The target was a dodecin domain-containing protein from Mycobacteriaceae.

Target sequence: MAVRKSINIAGSGPTIEASIHEAIDRAYTTLEGITRFEVTKISGDLTDAGPVFDVEVTIWFTLLERMHE

Starting antibody Fv, numbered sequentially along each chain: VH: EVKLQESGGGLVQPGGSMKLSCVASGFTFSDSYMSWVRQSPEKGLEWVAEIMSKRSGYATHYAESVKGKFIISRDDSKSRLYLQMNSLRAEDTGIYYCVLLLRLKTRILYWGQGTSVTVSS VL: DIQLTQSPAFMAASPGEKVTITCSVSSSVDEFPMHWYQQKSETSPKPWIYGTSKLVSGVPVRFSGSGSGTSYSLTISSMEAEDAATYYCQQRILDDMTFGGGTKLEIK

Co-folded model of the target and the binder:
């Protein structure tokens, strides 16, 4: 039997796309069964070297539970 | 097949600097996450630093014990990983391993052979 | 800030004996996978068990892994001489990669 769960994870980078990849890839180092992500917030800081982007991402994943006998 | 070969270790005095290198083959280096892990009798296995892939903006993360002293970097055109170590102290003594986390799905760490670093007077 | 505590730090087992090595996690709420590495003298750690219970290709089927939450284990159903080694557990939670202190397993 499968159970769906989610966690929220932050990512950052020089572009929005890199920030999203950073978050998703960190999730992959930790979780199995990732099926979906959703970007819930995009923000950033303006620096002398240009913008630095921050994202918040909800990561959905599936856990397999032992079947009841 | 994944191959990782470290070099650059040796004896160094406290306060000194050293740069480690790792040559990688058998996978698409630019897609990889690379790390350094060290091993000592006193602390066992200890993660040191990582650098993420090109598409993740080469994000870096450091263990608190080395933050501000060590700099991880990579050269994707040469399939090389580096660790610049500064302000070395006796507690930095150990075997330093180049470590690969293969692309997304396995979480298996692949280890090089290690290069020995000794910080001693 | 995750700490992994392995027990025992040392044990010896006779051929054919069942061996269980335990890895305890300082946080009680997590369902994150645990990974195990085998290290023999003068060599680097080798991947052994990943995702808590999956054997790396080439690992003998007498090995198994289990656990969840704060307690994980590596089990050898029947000890063989070549199983003598140090075993490390490892867990990664986002940016926090932590290793256990190791269990040195010897053959009697």
């Amino acid at each position: 039997m499968a159970v769906r769960k989610s966690i929220n994870i932050a990512g950052s980078g020089p572009t929005i796309e890199a920030s999203i990849h950073e978050a998703i890839d960190r999730a992959y180092t930790t979780l199995e069964g990732i099926t979906r992500f959703e970007v819930t917030k995009i923000s950033g800081d303006l620096t002398d070297a240009g913008p630095v982007f921050d994202v918040e991402v909800t990561i959905w994943f599936t856990l397999l539970e032992r079947m009841h006998e | 097949e994944v191959k990782l070969q470290e070099s650059g270790g040796g004896l160094v005095q406290p306060g000194g600097s050293m740069k480690l290198s790792c040559v990688a083959s058998g996978f698409t280096f630019s897609d990889s996450y690379m790390s350094w892990v060290r091993q000592s009798p006193e602390k066992g296995l200890e993660w040191v630093a990582e650098i993420m892939s090109k598409r993740s903006g080469y994000a870096t993360h450091y263990a608190e014990s080395v933050k501000g002293k060590f700099i991880i970097s990579r050269d994707d055109s040469k399939s090389r990983l580096y660790l610049q170590m500064n302000s070395l102290r006796a507690e930095d003594t150990g075997i330093y391993y180049c470590v690969l986390l293969l692309r997304l799905k396995t979480r298996i760490l692949y280890w090089g052979q290690g290069t020995s670093v000794t910080v001693s007077s | 800030d995750i700490q992994l505590t392995q027990s025992p730090a040392f044990m010896a087992a006779s051929p054919g004996e069942k061996v269980t090595i335990t890895c305890s996690v300082s946080s009680s709420v997590d369902e994150f996978p645990m990974h195990w590495y085998q290290q023999k003298s003068e060599t680097s750690p080798k991947p052994w068990i990943y995702g808590t219970s999956k054997l790396v290709s080439g690992v003998p089927v007498r090995f198994s892994g289990s656990g969840s939450g704060t307690s994980y284990s590596l089990t050898i159903s029947s000890m063989e001489a070549e199983d003598a080694a140090t075993y490390y557990c490892q867990q990664r939670i986002l940016d926090d990669m932590t290793f256990g202190g190791g269990t040195k397993l010897e053959i009697k």

All structures and binding changes described here were predicted by computation, not observed in experiments.

The first candidate carried heavy S56Y and L104I, and the starting design was predicted to remain by far the better binder. Heavy S56, in CDR-H2, had lain against target E22 and hydrogen-bonded to D25, while heavy L104, in CDR-H3, had rested on target D25 and Y28. The candidate could not be placed reliably on the target. A tyrosine may have been too bulky for the serine's place against the helix, though neither mutation was tested alone.

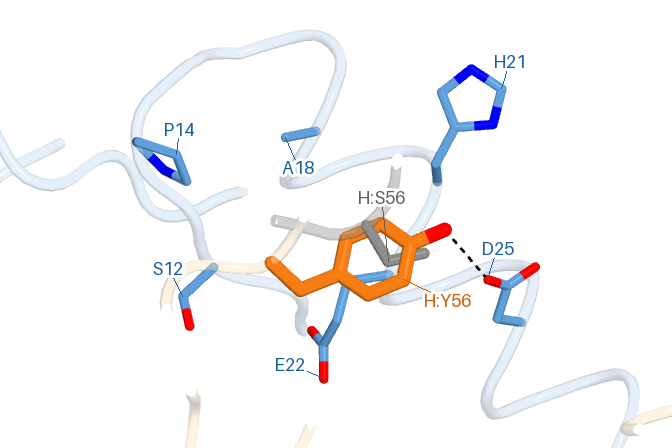
Heavy S56Y near target H21, E22 and D25, with the old side chain in gray, the new one in orange and target residues in blue. Throughout, dashed lines are the polar contacts of just the one model drawn; only those that persist from model to model count as bonds in the text.

Heavy R55I, S56G and L101V with light R92M greatly weakened predicted binding. The mutations altered heavy R55's contact with target H21 and heavy L101's with T29, and removed the groups that hydrogen-bonded from heavy S56 to target D25 and from light R92 to T29. No dependable pose emerged, so the damage could not be traced to one change.

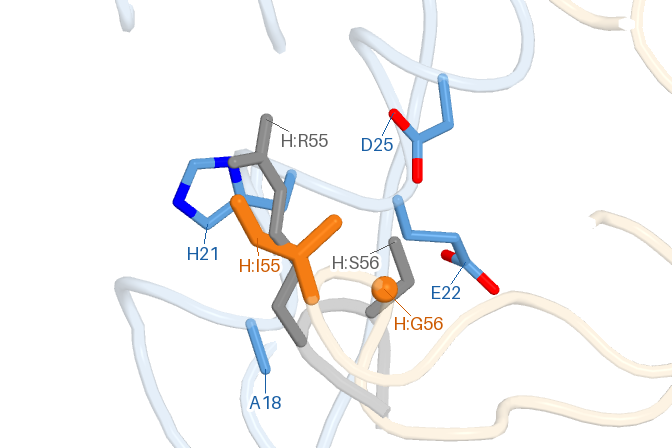
Heavy S56G and R55I near target A18, H21, E22 and D25.

As a result of heavy L104V and R107N with light R92L and D95E, predicted affinity decreased. Heavy V104 made no lasting contact. Heavy R107 had hydrogen-bonded to the backbone of target Y28 and L31, but the shorter asparagine kept only the Y28 bond. Light L92 traded the hydrogen bond to target T29 for a backbone bond to T30, and light E95 touched target R26 without the aspartate's salt bridge. These losses may have added up.

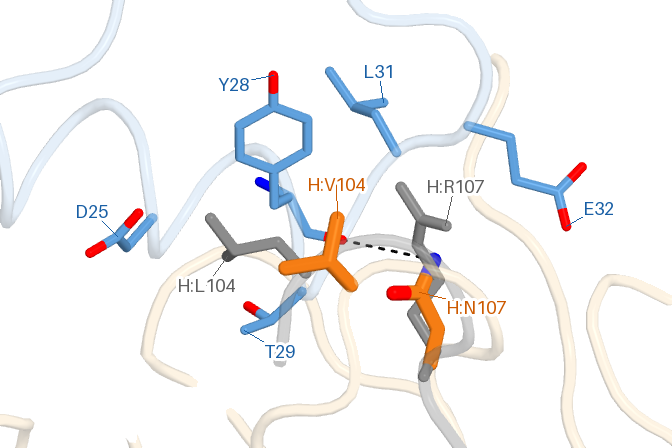
Heavy R107N and L104V near target D25, Y28, T29, L31 and E32.

Modelled engagement of the target by the heavy Y33V and S56Q variant waned sharply. Heavy Y33, in CDR-H1, had lain on target D25 and T29, and both original residues had hydrogen-bonded to D25. Again no trustworthy pose was found. Every candidate so far that lacked one had replaced heavy S56, which cast suspicion on that position.

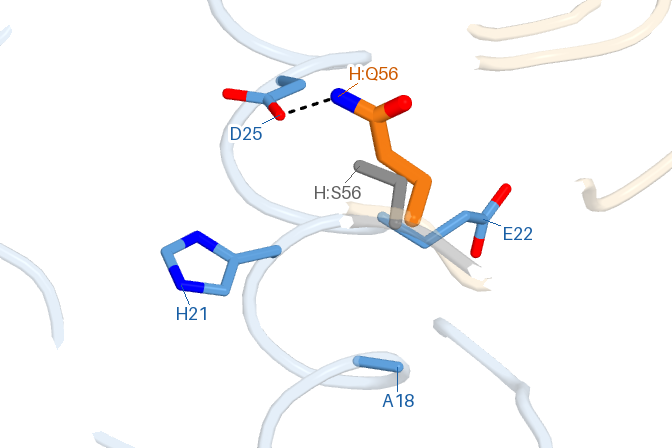
Heavy S56Q near target A18, H21, E22 and D25.

With heavy Y33I alone, the binder was predicted to hold the target more firmly. The isoleucine gave up the tyrosine's hydrogen bond and only grazed target D25 and T29. Nearby, heavy S56 gained a hydrogen bond to the backbone of target H21, while heavy M52 lost contact with E22. Removing the ring may have let CDR-H2 settle better against the helix. This candidate became the working design.

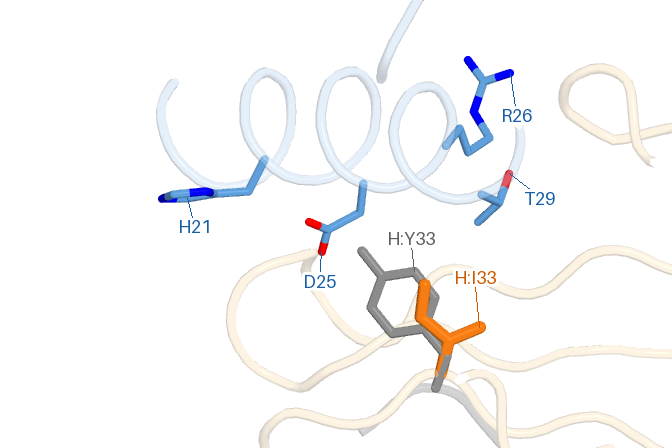
Heavy Y33I near target H21, D25, R26 and T29.

The next candidate combined heavy L104K and K105E with light I93N and D95Y, and was predicted to outperform the working design. Heavy K104 reached target Y28, where the leucine by then had no stable contact. Heavy E105 stayed clear of the target, and light N93, like the isoleucine, only brushed target T30. Light Y95, in CDR-L3, replaced the salt bridge to target R26 with packing, plausible chemistry because an aromatic ring can lie along an arginine. Light L94 also gained contact with target I7 and a backbone hydrogen bond to R26, and heavy S56 bonded to the E22 backbone. All four mutations were carried forward, their individual contributions unresolved.

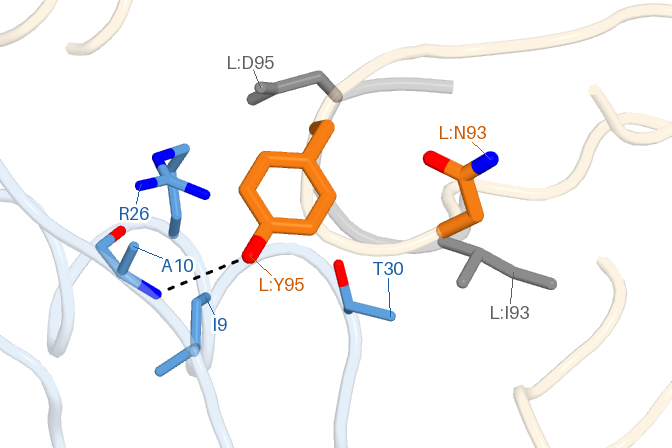
Light D95Y and I93N near target I9, A10, R26 and T30.

Heavy G57M with light L94S weakened computed binding severely. The methionine added packing on target P14 and A18, but neighbouring heavy S56 lost its hydrogen bonds to target H21, E22 and D25. Light S94 kept contact with target I9 while losing the leucine's contacts with I7 and T30. Either a disturbed CDR-H2 or a polar residue on a hydrophobic patch could have been responsible, and new bonds from heavy S53 and R103 to target D25 did not compensate.

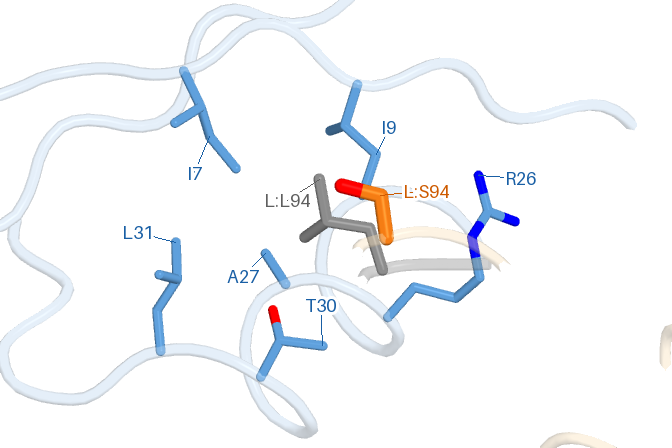
Light L94S near target I7, I9, R26, T30 and L31.

Following light F32G and P33V, both in CDR-L1, predicted affinity fell steeply. The phenylalanine had covered target T30 and L31, whereas glycine scarcely reached T30. The valine lay on target T30 instead of the proline's partner, E32, and heavy R107 lost both its hydrogen bonds to the target backbone. Losing the ring while loosening the loop probably left the end of the target helix poorly supported.

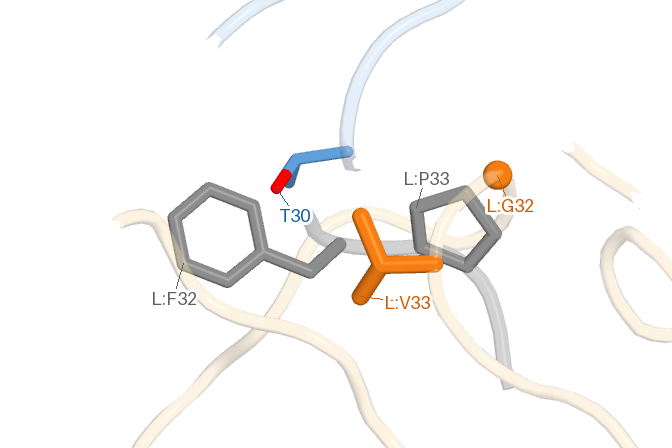
Light F32G and P33V near target T30, with the old binder laid onto the new pose.

Predicted engagement by the variant with heavy M52F and R55L and light F32Y and R92W persisted about unchanged. Heavy F52 added target E22 to the methionine's contacts with D25 and R26. Heavy L55 stayed on target H21 but lost the arginine's salt bridge to D25. Light Y32 preserved the ring on target T30 and L31, and light W92 exchanged a hydrogen bond to T29 for broader packing over T29 and T30. Gains and losses may have cancelled, and the mutations were not kept.

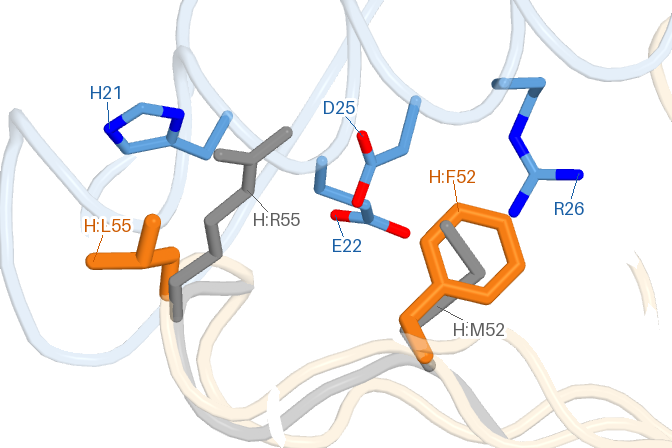
Heavy M52F and R55L near target H21, E22, D25 and R26.

With light N93D, the binder was expected to hold the target about as firmly. Both side chains made only glancing contact with target T30, so the added charge apparently had little to act on. The working design kept its asparagine.

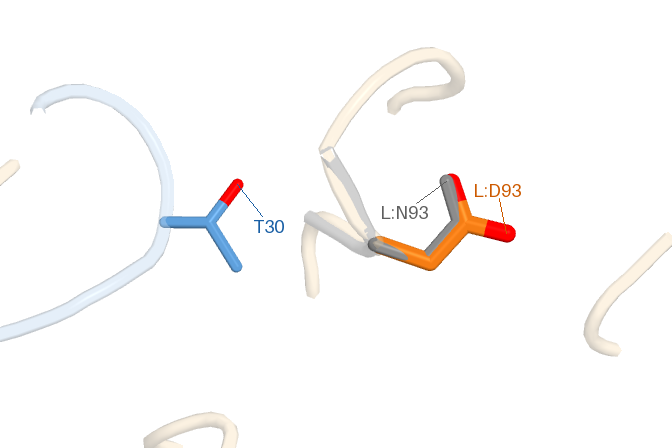
Light N93D near target T30.

A candidate with heavy I33Y and S53N was predicted to fall far short of the working design. The restored tyrosine regained its hydrogen bond to target D25 and its packing on D25 and T29, while heavy N53 stayed as marginal to D25 as the serine had been. Heavy T106 picked up target T29 and T30, but heavy S56 lost its bond to the E22 backbone, and heavy R107 lost its bond to Y28 and contact with T29. As the single mutation had suggested, the tyrosine's own contacts seemed to come at a cost to other loops.

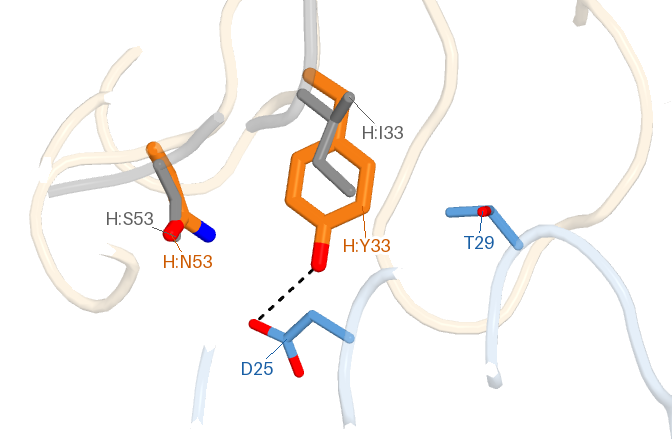
Heavy I33Y and S53N near target D25 and T29.

Heavy S56T with light D30E, L94F and Y95W had no clear effect on predicted binding. Heavy T56 rested on target H21, E22 and D25 without the serine's hydrogen bonds, so those bonds were not indispensable in this combination. Light F94 spread beyond the leucine's contacts onto target A27 and L31, light W95 kept a ring on R26, and light position 30 remained out of contact. Heavy R103 gained a salt bridge to target D25, and heavy H61 lost its bond to E22. The working design stayed as it was.

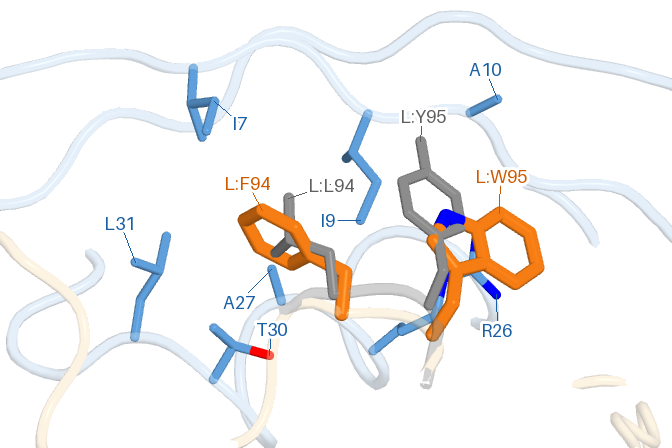
Light L94F and Y95W near target I7, I9, R26, A27, T30 and L31.

When heavy I33Y and K104L were combined with light N93I and Y95D, computed affinity decreased. All four restored starting residues. Heavy Y33 sat on target D25 and T29 and light I93 on T30, but heavy L104 lost the contact with Y28 and light D95 hardly reached R26. The bonds from heavy S56 to the target E22 backbone and from light L94 to R26 disappeared, as did L94's contact with I7. This supported the earlier gains as a group.

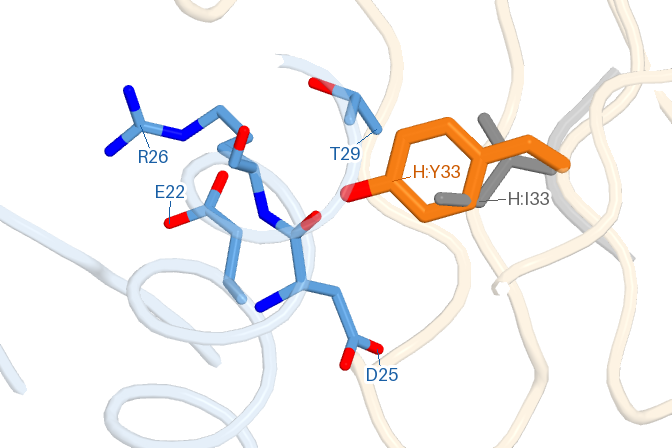
Heavy I33Y near target E22, D25, R26 and T29.

Modelled engagement by the heavy R107F and light P33H variant stayed about level. The phenylalanine could not make the arginine's hydrogen bonds to the target Y28 and L31 backbone, and instead lay across T29, T30, L31 and E32. Light H33 hydrogen-bonded to target E32, which the proline had only touched. Together they seemed to offset the lost bonds, but they were not carried forward.

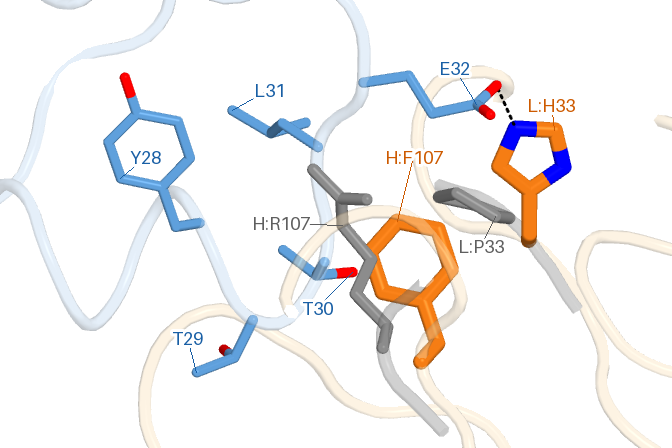
Heavy R107F and light P33H near target Y28, T29, T30, L31 and E32.

With light E31I and L94I, the binder was predicted to grip the target much as before. Light position 31 moved from target L63 to L31 and F61. Light I94 retained the leucine's contacts with target I7, I9 and T30 and its backbone bond to R26, consistent with a patch that accepted several hydrophobic shapes. Neither mutation was adopted.

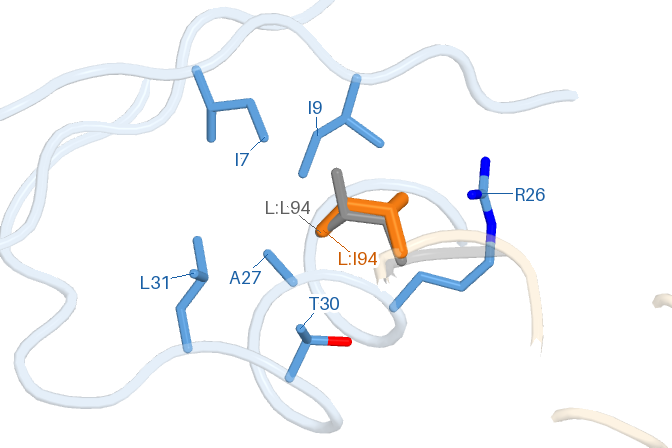
Light L94I near target I7, I9, R26 and T30.

Against a candidate bearing heavy A59P and L101M and light P33Q and N93I, the working design was predicted to be much the better binder. Heavy P59 and M101 lost their predecessors' contacts with target E22 and T29, respectively. Light Q33 left target E32 to bond with the T29 backbone, and light I93 only skimmed T29 and T30. The pose shifted, with heavy R103 gaining target H21, D25 and Y28 while heavy S56 lost its bonds to the H21 and E22 backbone. The new proline may have distorted CDR-H2, though no variant isolated it.

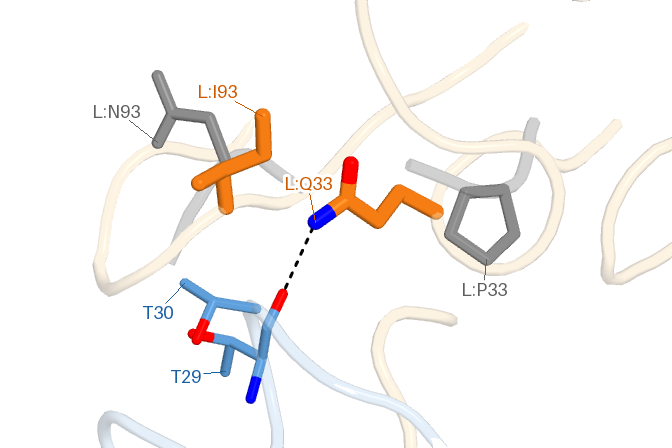
Light P33Q and N93I near target T29 and T30, with the old binder laid onto the new pose.

Heavy T106P with R107Y, both in CDR-H3, improved predicted binding. The threonine had made no lasting contact, whereas the proline rested on target T30 and E32 and may have stiffened the loop. The tyrosine lay on target Y28 and T29 without the arginine's backbone hydrogen bonds, and heavy K104 lost contact with Y28. As with phenylalanine at heavy 107, packing appeared able to stand in for those bonds. Both mutations entered the working design.

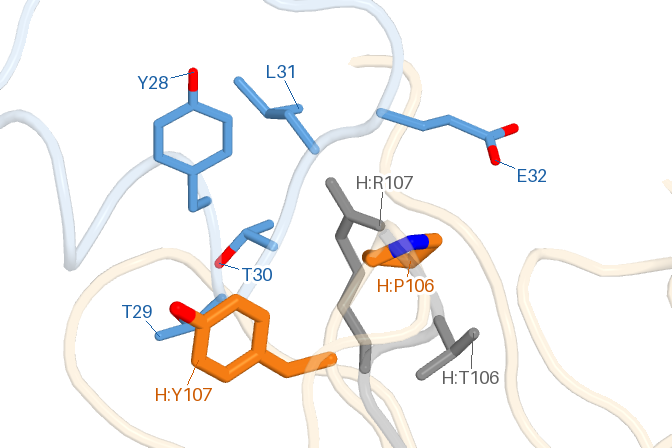
Heavy R107Y and T106P near target Y28, T29, T30, L31 and E32.

That candidate was the best overall, with a confidently modelled interface and far better predicted binding than the start. It carried heavy Y33I, L104K, K105E, T106P and R107Y, and light I93N and D95Y.

Final sequences: VH: EVKLQESGGGLVQPGGSMKLSCVASGFTFSDSIMSWVRQSPEKGLEWVAEIMSKRSGYATHYAESVKGKFIISRDDSKSRLYLQMNSLRAEDTGIYYCVLLLRKEPYILYWGQGTSVTVSS VL: DIQLTQSPAFMAASPGEKVTITCSVSSSVDEFPMHWYQQKSETSPKPWIYGTSKLVSGVPVRFSGSGSGTSYSLTISSMEAEDAATYYCQQRNLYDMTFGGGTKLEIK

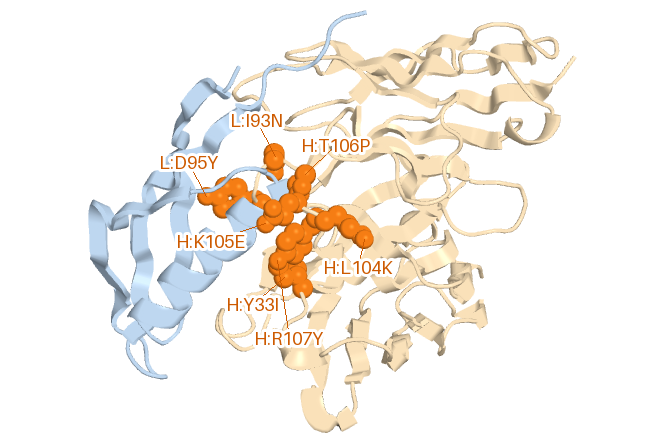
The whole final complex, with the target in pale blue, the binder in pale orange and side chains that differ from the start as orange spheres.

The predictions favored a binder that lay along the target helix from H21 to T30, with polar partners for its charged residues and packing around its end. Target E22 and D25 were met by heavy R55, S56 and H61, with heavy M52 lying alongside, and target R26 by heavy E50 and H61 and light Y95. Heavy 56 was best kept as serine, with threonine tolerated in one combination. Heavy 33 did better with isoleucine than tyrosine, the only gain tied to a single mutation.

Around target Y28 to L31, the predictions favored rings at heavy 107 and light 32, supported by heavy L101 and P106, while light K54 paired with target E32. Light 94 suited a sizeable hydrophobic side chain on target I7 and I9, and light 95 an aromatic one on R26. Although tested only in combinations, the choices to avoid were tyrosine, glutamine or glycine at heavy 56, methionine at heavy 57, proline at heavy 59, glycine at light 32 and serine at light 94. Extra hydrogen bonds or salt bridges did not ensure better predicted binding, especially when neighbouring loops lost their contacts.